The target is the SconC protein from Alveolata, or possibly one domain of it. Its site is a largely hydrophobic helical surface, bordered by loops that carry several lysines.

Target sequence: MPRNMVEDSGTDEEIPLPNVKTAILSKVIDYCRYHKDTPPEEIQKPLKSTNLVECGVSEWDNEYVNIEQEVLFELILAANYLDIKSLLDLTCAKVASMIKGKNTEEIRKQPRTELPEVLRPFLEFRV

The starting design is a helical minibinder of 87 residues: QSKKEEYAYILQGIAGLANTVIRTAYKRGRNLRKARRQLRLLIEVFEELYDEDYDEDEKELWEDAVEILKEFLKRIEEDDDDEKKRR

Modelled complex:
């Protein structure tokens, strides 16, 4: 069955997971393969440091999420859809580390009452 | 300046997550139970990571992020209630 590079046992050319790019699925698979024999470390919560290694995250996991923000959010979506809790915890912890220590004066330029307007492009789905 | 853009980008990313969960549910025949579970789990994970030692501005960013997820969850729950009334 030599049709798709990421296909191990199936004959279907399309990835069966909606909204998950093939490249993102490959990263998820890399995570699962690494941790197959090396259980992921539990992340210390609440997150006390912007340095994830100081929060119990392994160096491999820290490097795994040292990626562009767009890719990080796509990993969150994939982990959430696939119910891979340790990956979800890791990727969300990376987001939390990015929040800690921000200069929030610039953040206040987006008042809470305007959140629906900032979200408008993301709310264009229809029932 | 780059921090302002990072904050807005983080919130847009979270909204994009919620929107994708919802769009997927409607594409796949209104699997709203999975969508609710996905949104509730995201909320739970972010709430577990919350650090009470954040300054007030960081707490507001965190609250905005969680509120986005909760607003999308509320909209799915309202739509599911309307569907049940029709049956």
């Amino acid at each position: 069955m030599p049709r798709n590079m990421v296909e191990d046992s199936g004959t279907d050319e399309e990835i069966p997971l909606p909204n998950v790019k093939t490249a993102i699925l490959s990263k998820v698979i890399d995570y699962c393969r690494y941790h197959k024999d090396t259980p992921p470390e539990e992340i210390q919560k609440p997150l006390k440091s912007t340095n994830l290694v100081e929060c119990g995250v392994s160096e491999w996991d820290n490097e795994y999420v040292n990626i562009e923000q767009e890719v990080l959010f796509e990993l969150i979506l994939a982990a959430n859809y696939l119910d891979i809790k340790s990956l979800l915890d890791l990727t969300c912890a990376k987001v939390a580390s990015m929040i800690k220590g921000k200069n929030t004066e610039e953040i206040r330029k987006q008042p809470r009452t305007e959140l629906p307007e900032v979200l408008r492009p993301f709310l264009e789905f229809r029932v | 300046q780059s921090k302002k853009e990072e904050y807005a980008y983080i919130l847009q990313g979270i909204a994009g997550l919620a929107n994708t969960v919802i769009r997927t549910a409607y594409k796949r025949g209104r699997n709203l139970r999975k969508a609710r579970r996905q949104l509730r789990l995201l909320i739970e994970v972010f709430e577990e990571l919350y650090d009470e030692d954040y300054d007030e501005d960081e707490k507001e960013l965190w609250e905005d992020a969680v509120e986005i997820l909760k607003e999308f969850l509320k909209r799915i729950e309202e739509d599911d209630d309307d569907e049940k009334k029709r049956r």

Target F73, I76, L77, L88, C92, V95, A96, M98 and I99 form the nonpolar middle of the site, with K45, K48, D83, K100 and K102 around it. All structures and outcomes here come from computation, and none is measured in an experiment. Each mutant is made from the parent sequence, meaning the best design so far, and every replacement is in the binder.

L42V shortens a leucine in the second helix that rests against target N80. Upon this replacement, the complex is predicted to form far less readily. V42 only grazes target N80, L88 and C92, and binder K34 loses its hydrogen bond to the backbone of target Y81. Valine probably lacks the reach to fill this space, and it also suits a helix less well. L42 stays.

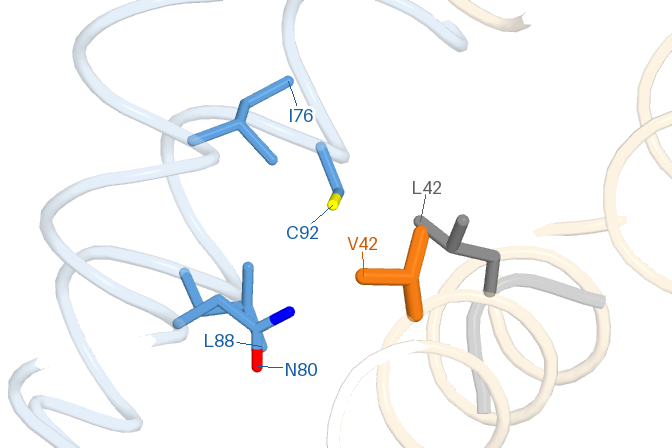
L42V among target I76, N80, L88 and C92, with the old side chain in gray, the new one in orange and target residues in blue. The close-ups each come from a single predicted structure, whose polar contacts are dashed; the text follows the consensus of the predictions, so the two can differ.

Consider Q1E+F72I. The terminal Q1 has no lasting target contact, while F72, in the third helix, lies against target L123. Relative to the parent sequence, predicted affinity is greatly lowered. E1 finds no partner, binder I72 and I68 meet target F122, and the hydrogen bond from binder K34 to target Y81 again disappears. Losing the aromatic ring may change how the third helix sits, but the two replacements cannot be judged separately. Neither is kept.

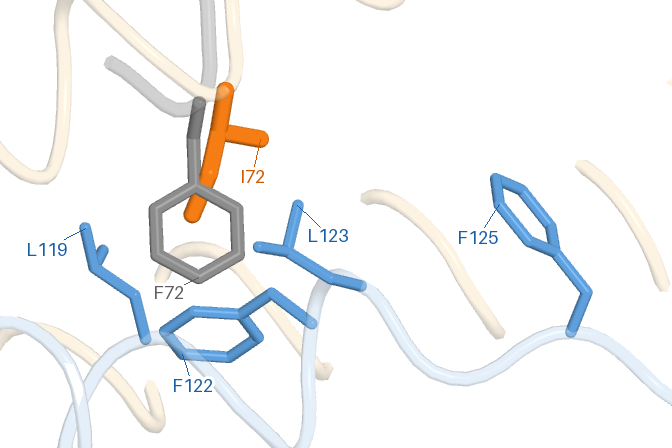
F72I with target L119, F122, L123 and F125.

E6L+A8I changes the first helix, where E6 forms a salt bridge with target K102 and A8 has no regular partner. This mutant's modelled binding outperforms the parent sequence. L6 now leans on target M98, and I8 reaches target L115. Binder I10 trades target M98 for V95, binder Q38 gains a hydrogen bond to target N80, and binder I14 and F46 lose touch with target F73 and V95, respectively. The added nonpolar packing plausibly outweighs the lost salt bridge, though neither replacement can take the credit alone. Both enter the parent sequence.

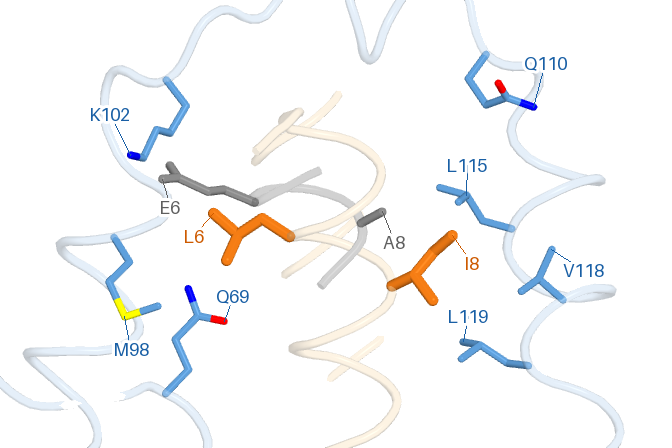
E6L+A8I with surrounding target residues, including M98, K102 and L115.

K3I+W62M alters two helices. K3, in the first, touches target K102 and I107 and hydrogen-bonds to the K102 backbone; W62, in the third, covers target A96 and I99. In this mutant, predicted recognition of the target is far poorer. No reliable bound arrangement emerges, so there are no new contacts to read. The loss of either the lysine's interactions or the broad tryptophan ring could be responsible. The pair is dropped.

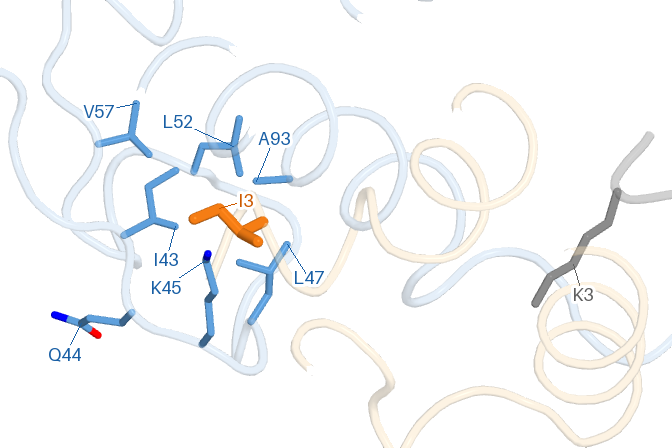
K3I, with the mutant laid onto the earlier design's pose and target residues including K45, L47 and A93.

L17I reshapes a first-helix side chain that sits against target F73, I76 and L77. For this mutant, the computed binding affinity improves. I17 keeps target I76 and L77 but gives up F73, while binder K3 parts from target I107 and binder Y54 eases away from target K100. These losses do not explain the gain, although branching nearer the backbone may fit the patch better. The parent sequence now carries E6L+A8I+L17I.

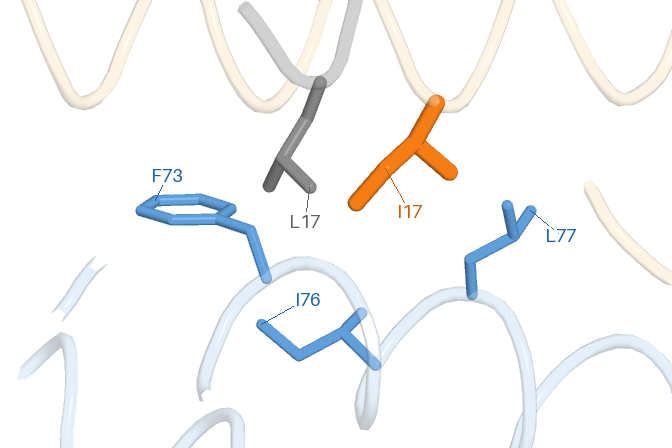
L17I beside target F73, I76 and L77.

L41R puts a charge in the second helix, where leucine contacts target K85 and L88. After this replacement, the binder is expected to hold the target more loosely than the parent sequence does. R41 still touches target L88 and makes a salt bridge with target D83, but it leaves K85, and binder Q38 loses a hydrogen bond to target N80. The new ion pair apparently does not repay the disturbance, even with some packing gained elsewhere. L41 is retained.

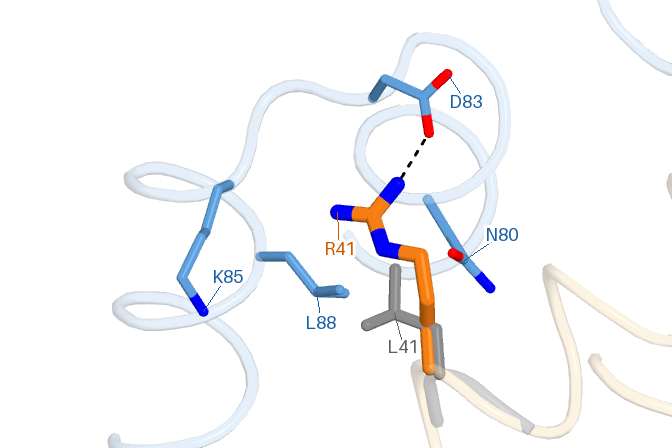
L41R with target N80, D83, K85 and L88, the old binder laid onto the new pose.

T20R lengthens a first-helix residue that touches target N19 and L77. Upon this replacement, the modelled complex forms about as readily as before. R20 keeps target L77 and exchanges the N19 contact for a salt bridge with target E74. Its aliphatic stem probably stands in for threonine, with gains and losses roughly cancelling. The parent sequence keeps T20.

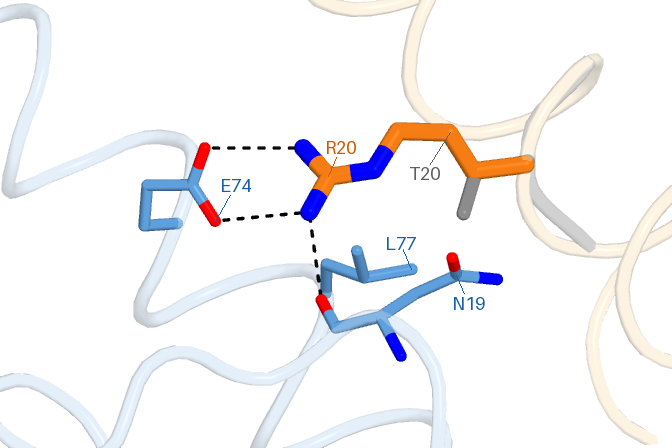
T20R with target N19, E74 and L77, the old binder laid onto the new pose.

Consider R23M, at a first-helix position with no persistent target contact in the parent sequence. Predicted affinity is sharply lowered, and the binder cannot be placed on the target with any certainty. Direct contacts offer no explanation; the arginine may matter to the binder's own fold or charge balance. R23 stays.

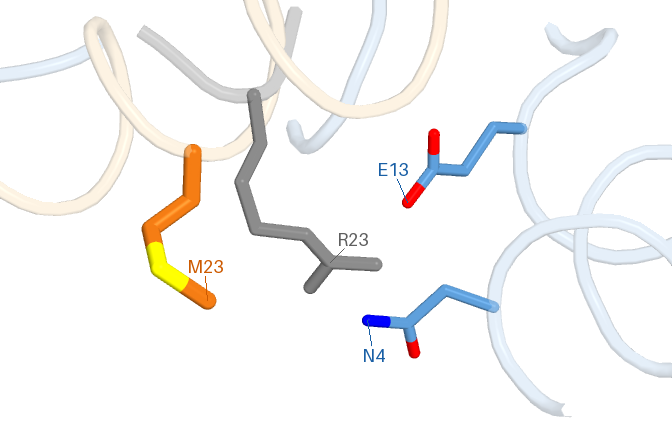
R23M, with the mutant laid onto the earlier design's pose, near target N4 and E13.

Y7R+R75K replaces a first-helix tyrosine that rests on target I99 and a third-helix arginine without a stable target partner. This mutant's computed binding falls far short of the parent sequence. Neither new residue engages the target, and the binder moves, pulling its L6 off target M98 and its Y9 off target Q69 and F73. Exchanging a ring for a charge beside a hydrophobic patch is the likelier cause, though this pair alone cannot establish that. Both are discarded.

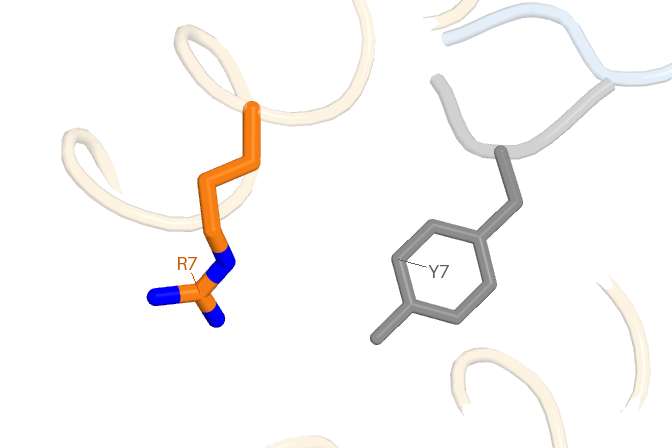
Y7R, with the old binder laid onto the new pose and no target residue drawn.

K3I+G29L changes the lysine lying against target K102 and a glycine, free of regular target contact, in the loop after the first helix. In this mutant, modelled recognition of the target is much poorer. No trustworthy docking results. The lysine may be needed, or the loop may require a backbone shape that glycine adopts easily and leucine does not. The parent sequence is unchanged.

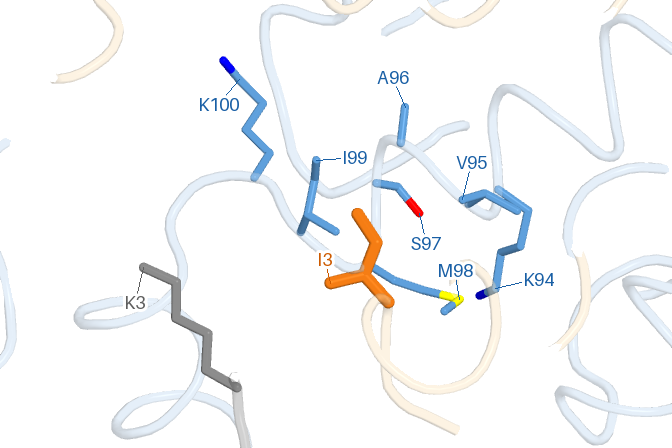
K3I, with the mutant laid onto the earlier design's pose and target residues K94 through K100.

E67K reverses a charge in the third helix, at a position that makes no consistent target contact. For this mutant, predicted affinity holds steady. K67 reaches target L115, and binder A15 meets target F122. Both contacts lie outside the main site and seem to add little. The replacement is not carried forward.

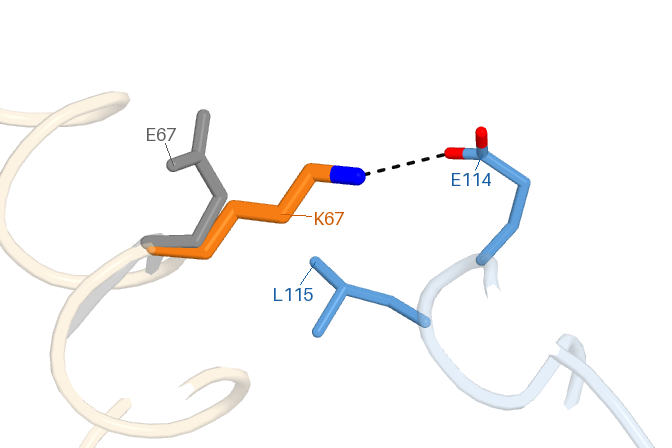
E67K with target E114 and L115, the old binder laid onto the new pose.

Q1M+D79L places nonpolar side chains at the amino terminus and in the third helix, where neither original residue regularly meets the target. After these replacements, the binder is predicted to hold on far more loosely than the parent sequence does. Its placement is uncertain, and contacts do not account for the decline. Exposed hydrophobic groups might unsettle the binder itself. Neither is adopted.

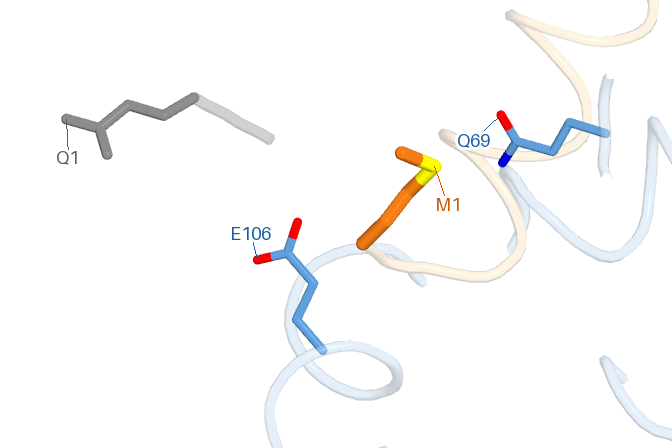
Q1M, with the mutant laid onto the earlier design's pose, near target Q69 and E106.

Y9M+R75K pairs the conservative third-helix replacement with one in the first helix, where Y9 contacts target Q69 and F73 and hydrogen-bonds to the backbone of target E70. Upon these replacements, the complex is computed to form about as readily. M9 retains only target Q69, and K75 stays unengaged. Binder I17 picks up target F73, while binder Y7 loses target I99. The hydrogen bond thus looks dispensable, perhaps because nearby packing adjusts. The parent sequence stands.

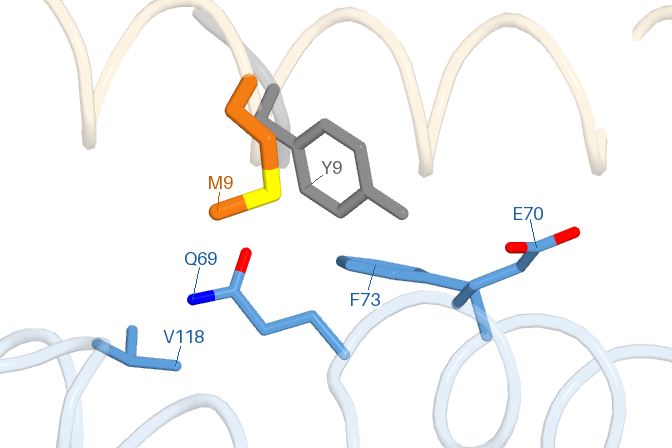
Y9M with target Q69, E70, F73 and V118.

Consider R75K alone, replacing an arginine that has no settled target contact. Relative to the parent sequence, expected affinity is neither appreciably raised nor lowered. K75 just brushes target L123, and binder A15 gains target F122. This tolerance points to Y7R as the probable source of the damage in Y7R+R75K. R75 remains in place.

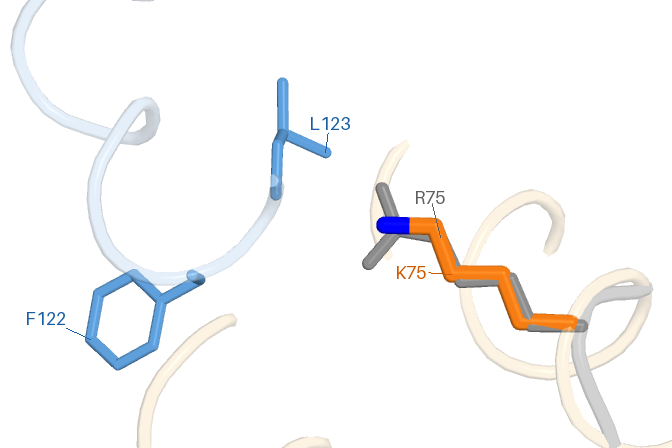
R75K with target F122 and L123, the old binder laid onto the new pose.

K3I+T20R changes two first-helix residues, K3 against target K102 and T20 against target N19 and L77. This mutant's predicted binding underperforms the parent sequence by a wide margin. The binder changes position, neither new side chain holds a contact, and binder L49 comes away from target K45 and L47. Since T20R alone is tolerated and every pair containing K3I fares badly, suspicion falls on K3I, although it is not tested alone. The pair is set aside.

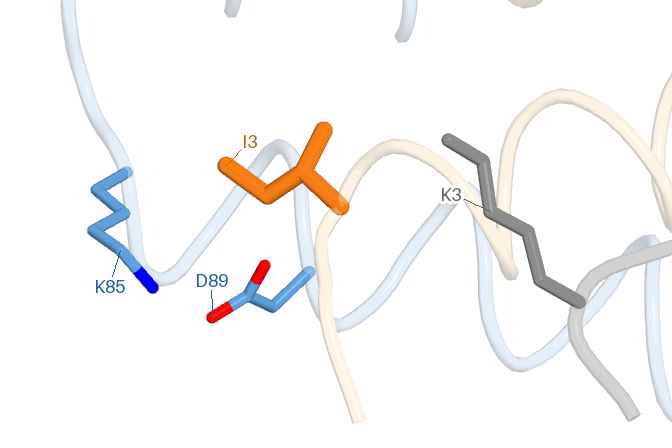
K3I with target K85 and D89, the old binder laid onto the new pose.

Q1M+T20R combines a replacement at the unengaged terminus with the same replacement beside target N19 and L77. In this mutant, computed recognition of the target is far poorer. No dependable bound structure is obtained. Q1M is shared with another unfavorable pair and may be responsible, but Q1's contacts give no reason why, and an effect of the combination remains possible. Neither is kept.

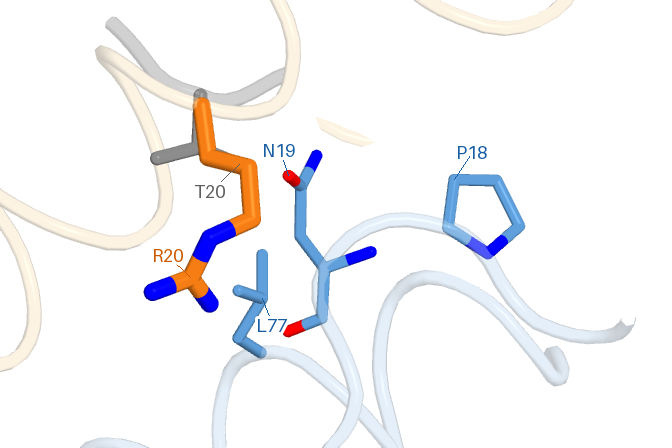
T20R, with the mutant laid onto the earlier design's pose, near target P18, N19 and L77.

L6K puts a charge at the first-helix position that leans on target M98. For this mutant, the modelled affinity declines. K6 still touches target M98 and hydrogen-bonds to its backbone. Binder D51 also gains packing against target K48, as do binder Y54 and E58 against target K100, so a longer list of contacts need not mean a better design. Lysine probably suits the methionine less well than leucine does, and target K102 may repel it. L6 stays.

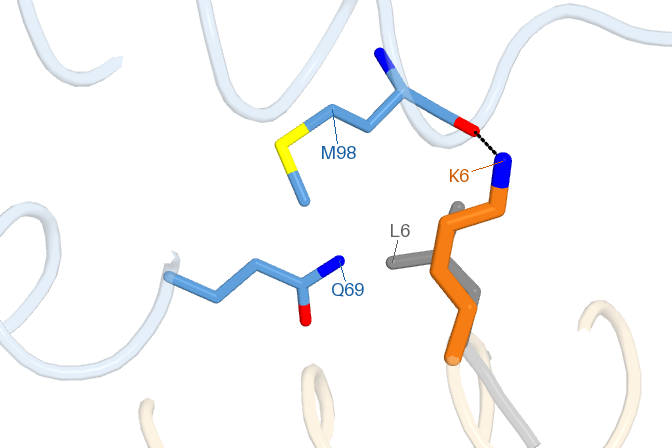
L6K with target Q69 and M98, the old binder laid onto the new pose.

Y54I alters the loop between the second and third helices, where tyrosine only skims target A96, I99 and K100. After this replacement, the binder is expected to grip the target much more loosely than the parent sequence does. I54 makes no lasting contact, and the binder shifts, separating its Y7 from target I99 and its Y9 from target Q69 and F73. These first-helix losses suggest that the ring supports the binder's overall shape or seating. Y54 is retained.

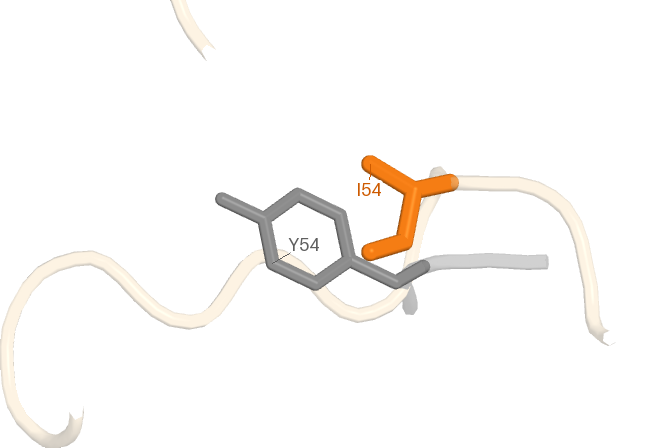
Y54I, with the old binder laid onto the new pose and no target residue drawn.

Y54E puts an acid in place of the same tyrosine, with its light contact to target A96, I99 and K100. Upon this replacement, the complex is predicted to form far less readily. No convincing placement is found, despite the nearby target lysines that might pair with glutamate. With both a branched nonpolar residue and an acidic one disfavored, the likely requirement is tyrosine's size or aromatic shape. The replacement is dropped.

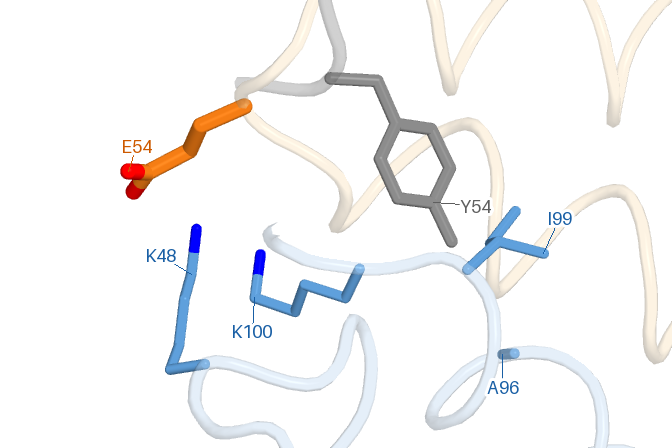
Y54E, with the mutant laid onto the earlier design's pose, near target K48, A96, I99 and K100.

The best design overall is E6L+A8I+L17I. It is predicted to bind far better than the starting design, and its interface is modelled with confidence.

Final sequence: QSKKELYIYILQGIAGIANTVIRTAYKRGRNLRKARRQLRLLIEVFEELYDEDYDEDEKELWEDAVEILKEFLKRIEEDDDDEKKRR

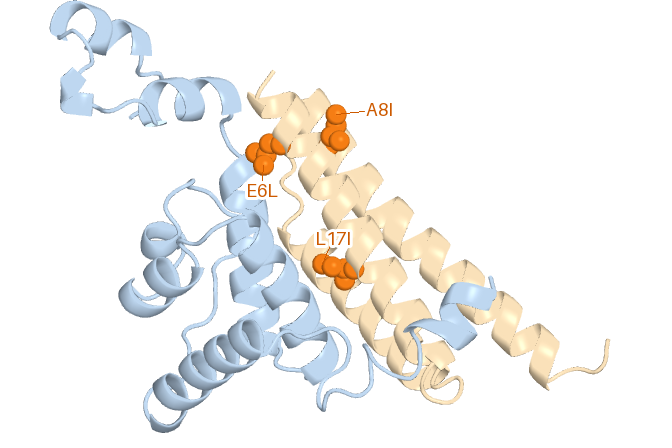
The whole final complex, with the target in pale blue, the binder in pale orange and the side chains of E6L+A8I+L17I as orange spheres.

The predictions favor a binder that covers the target's helical surface with well-fitted nonpolar side chains. In the first helix, that means L6 on target M98, aromatic Y7 on target I99, I10 on target F73 and V95, and isoleucine in preference to leucine at position 17, against target I76 and L77. I8 is supported only together with L6 and has no steady target contact in the final model. In the second helix, leucines are favored at 41 and 42, beside target N80, K85 and L88. Binder V45, F46 and L49 extend the packing over target C92, and binder L61 and W62 cover target I99, though none of these is tested alone.

Polar contacts surround this core in the model, also without separate tests. Binder T24, K34 and Q38 hydrogen-bond to target N19, Y81 and N80, respectively, and binder R37 pairs with target D83. The binder's acidic E48, D51 and D53 face the target lysines K45, K48 and K100.

The predictions argue against positive charges at binder positions 6, 41 and probably 7, and against shortening L42 to valine. They favor keeping Y54 and R23, and probably K3 and Q1, even though some of these hardly meet the target, so a position with little contact is not automatically free to change. Binder positions 9, 20, 67 and 75 can accept the replacements tried, with no predicted gain. On this target, the computed improvements come from nonpolar replacements, while side chains that bring a new salt bridge or hydrogen bond of their own offer no advantage.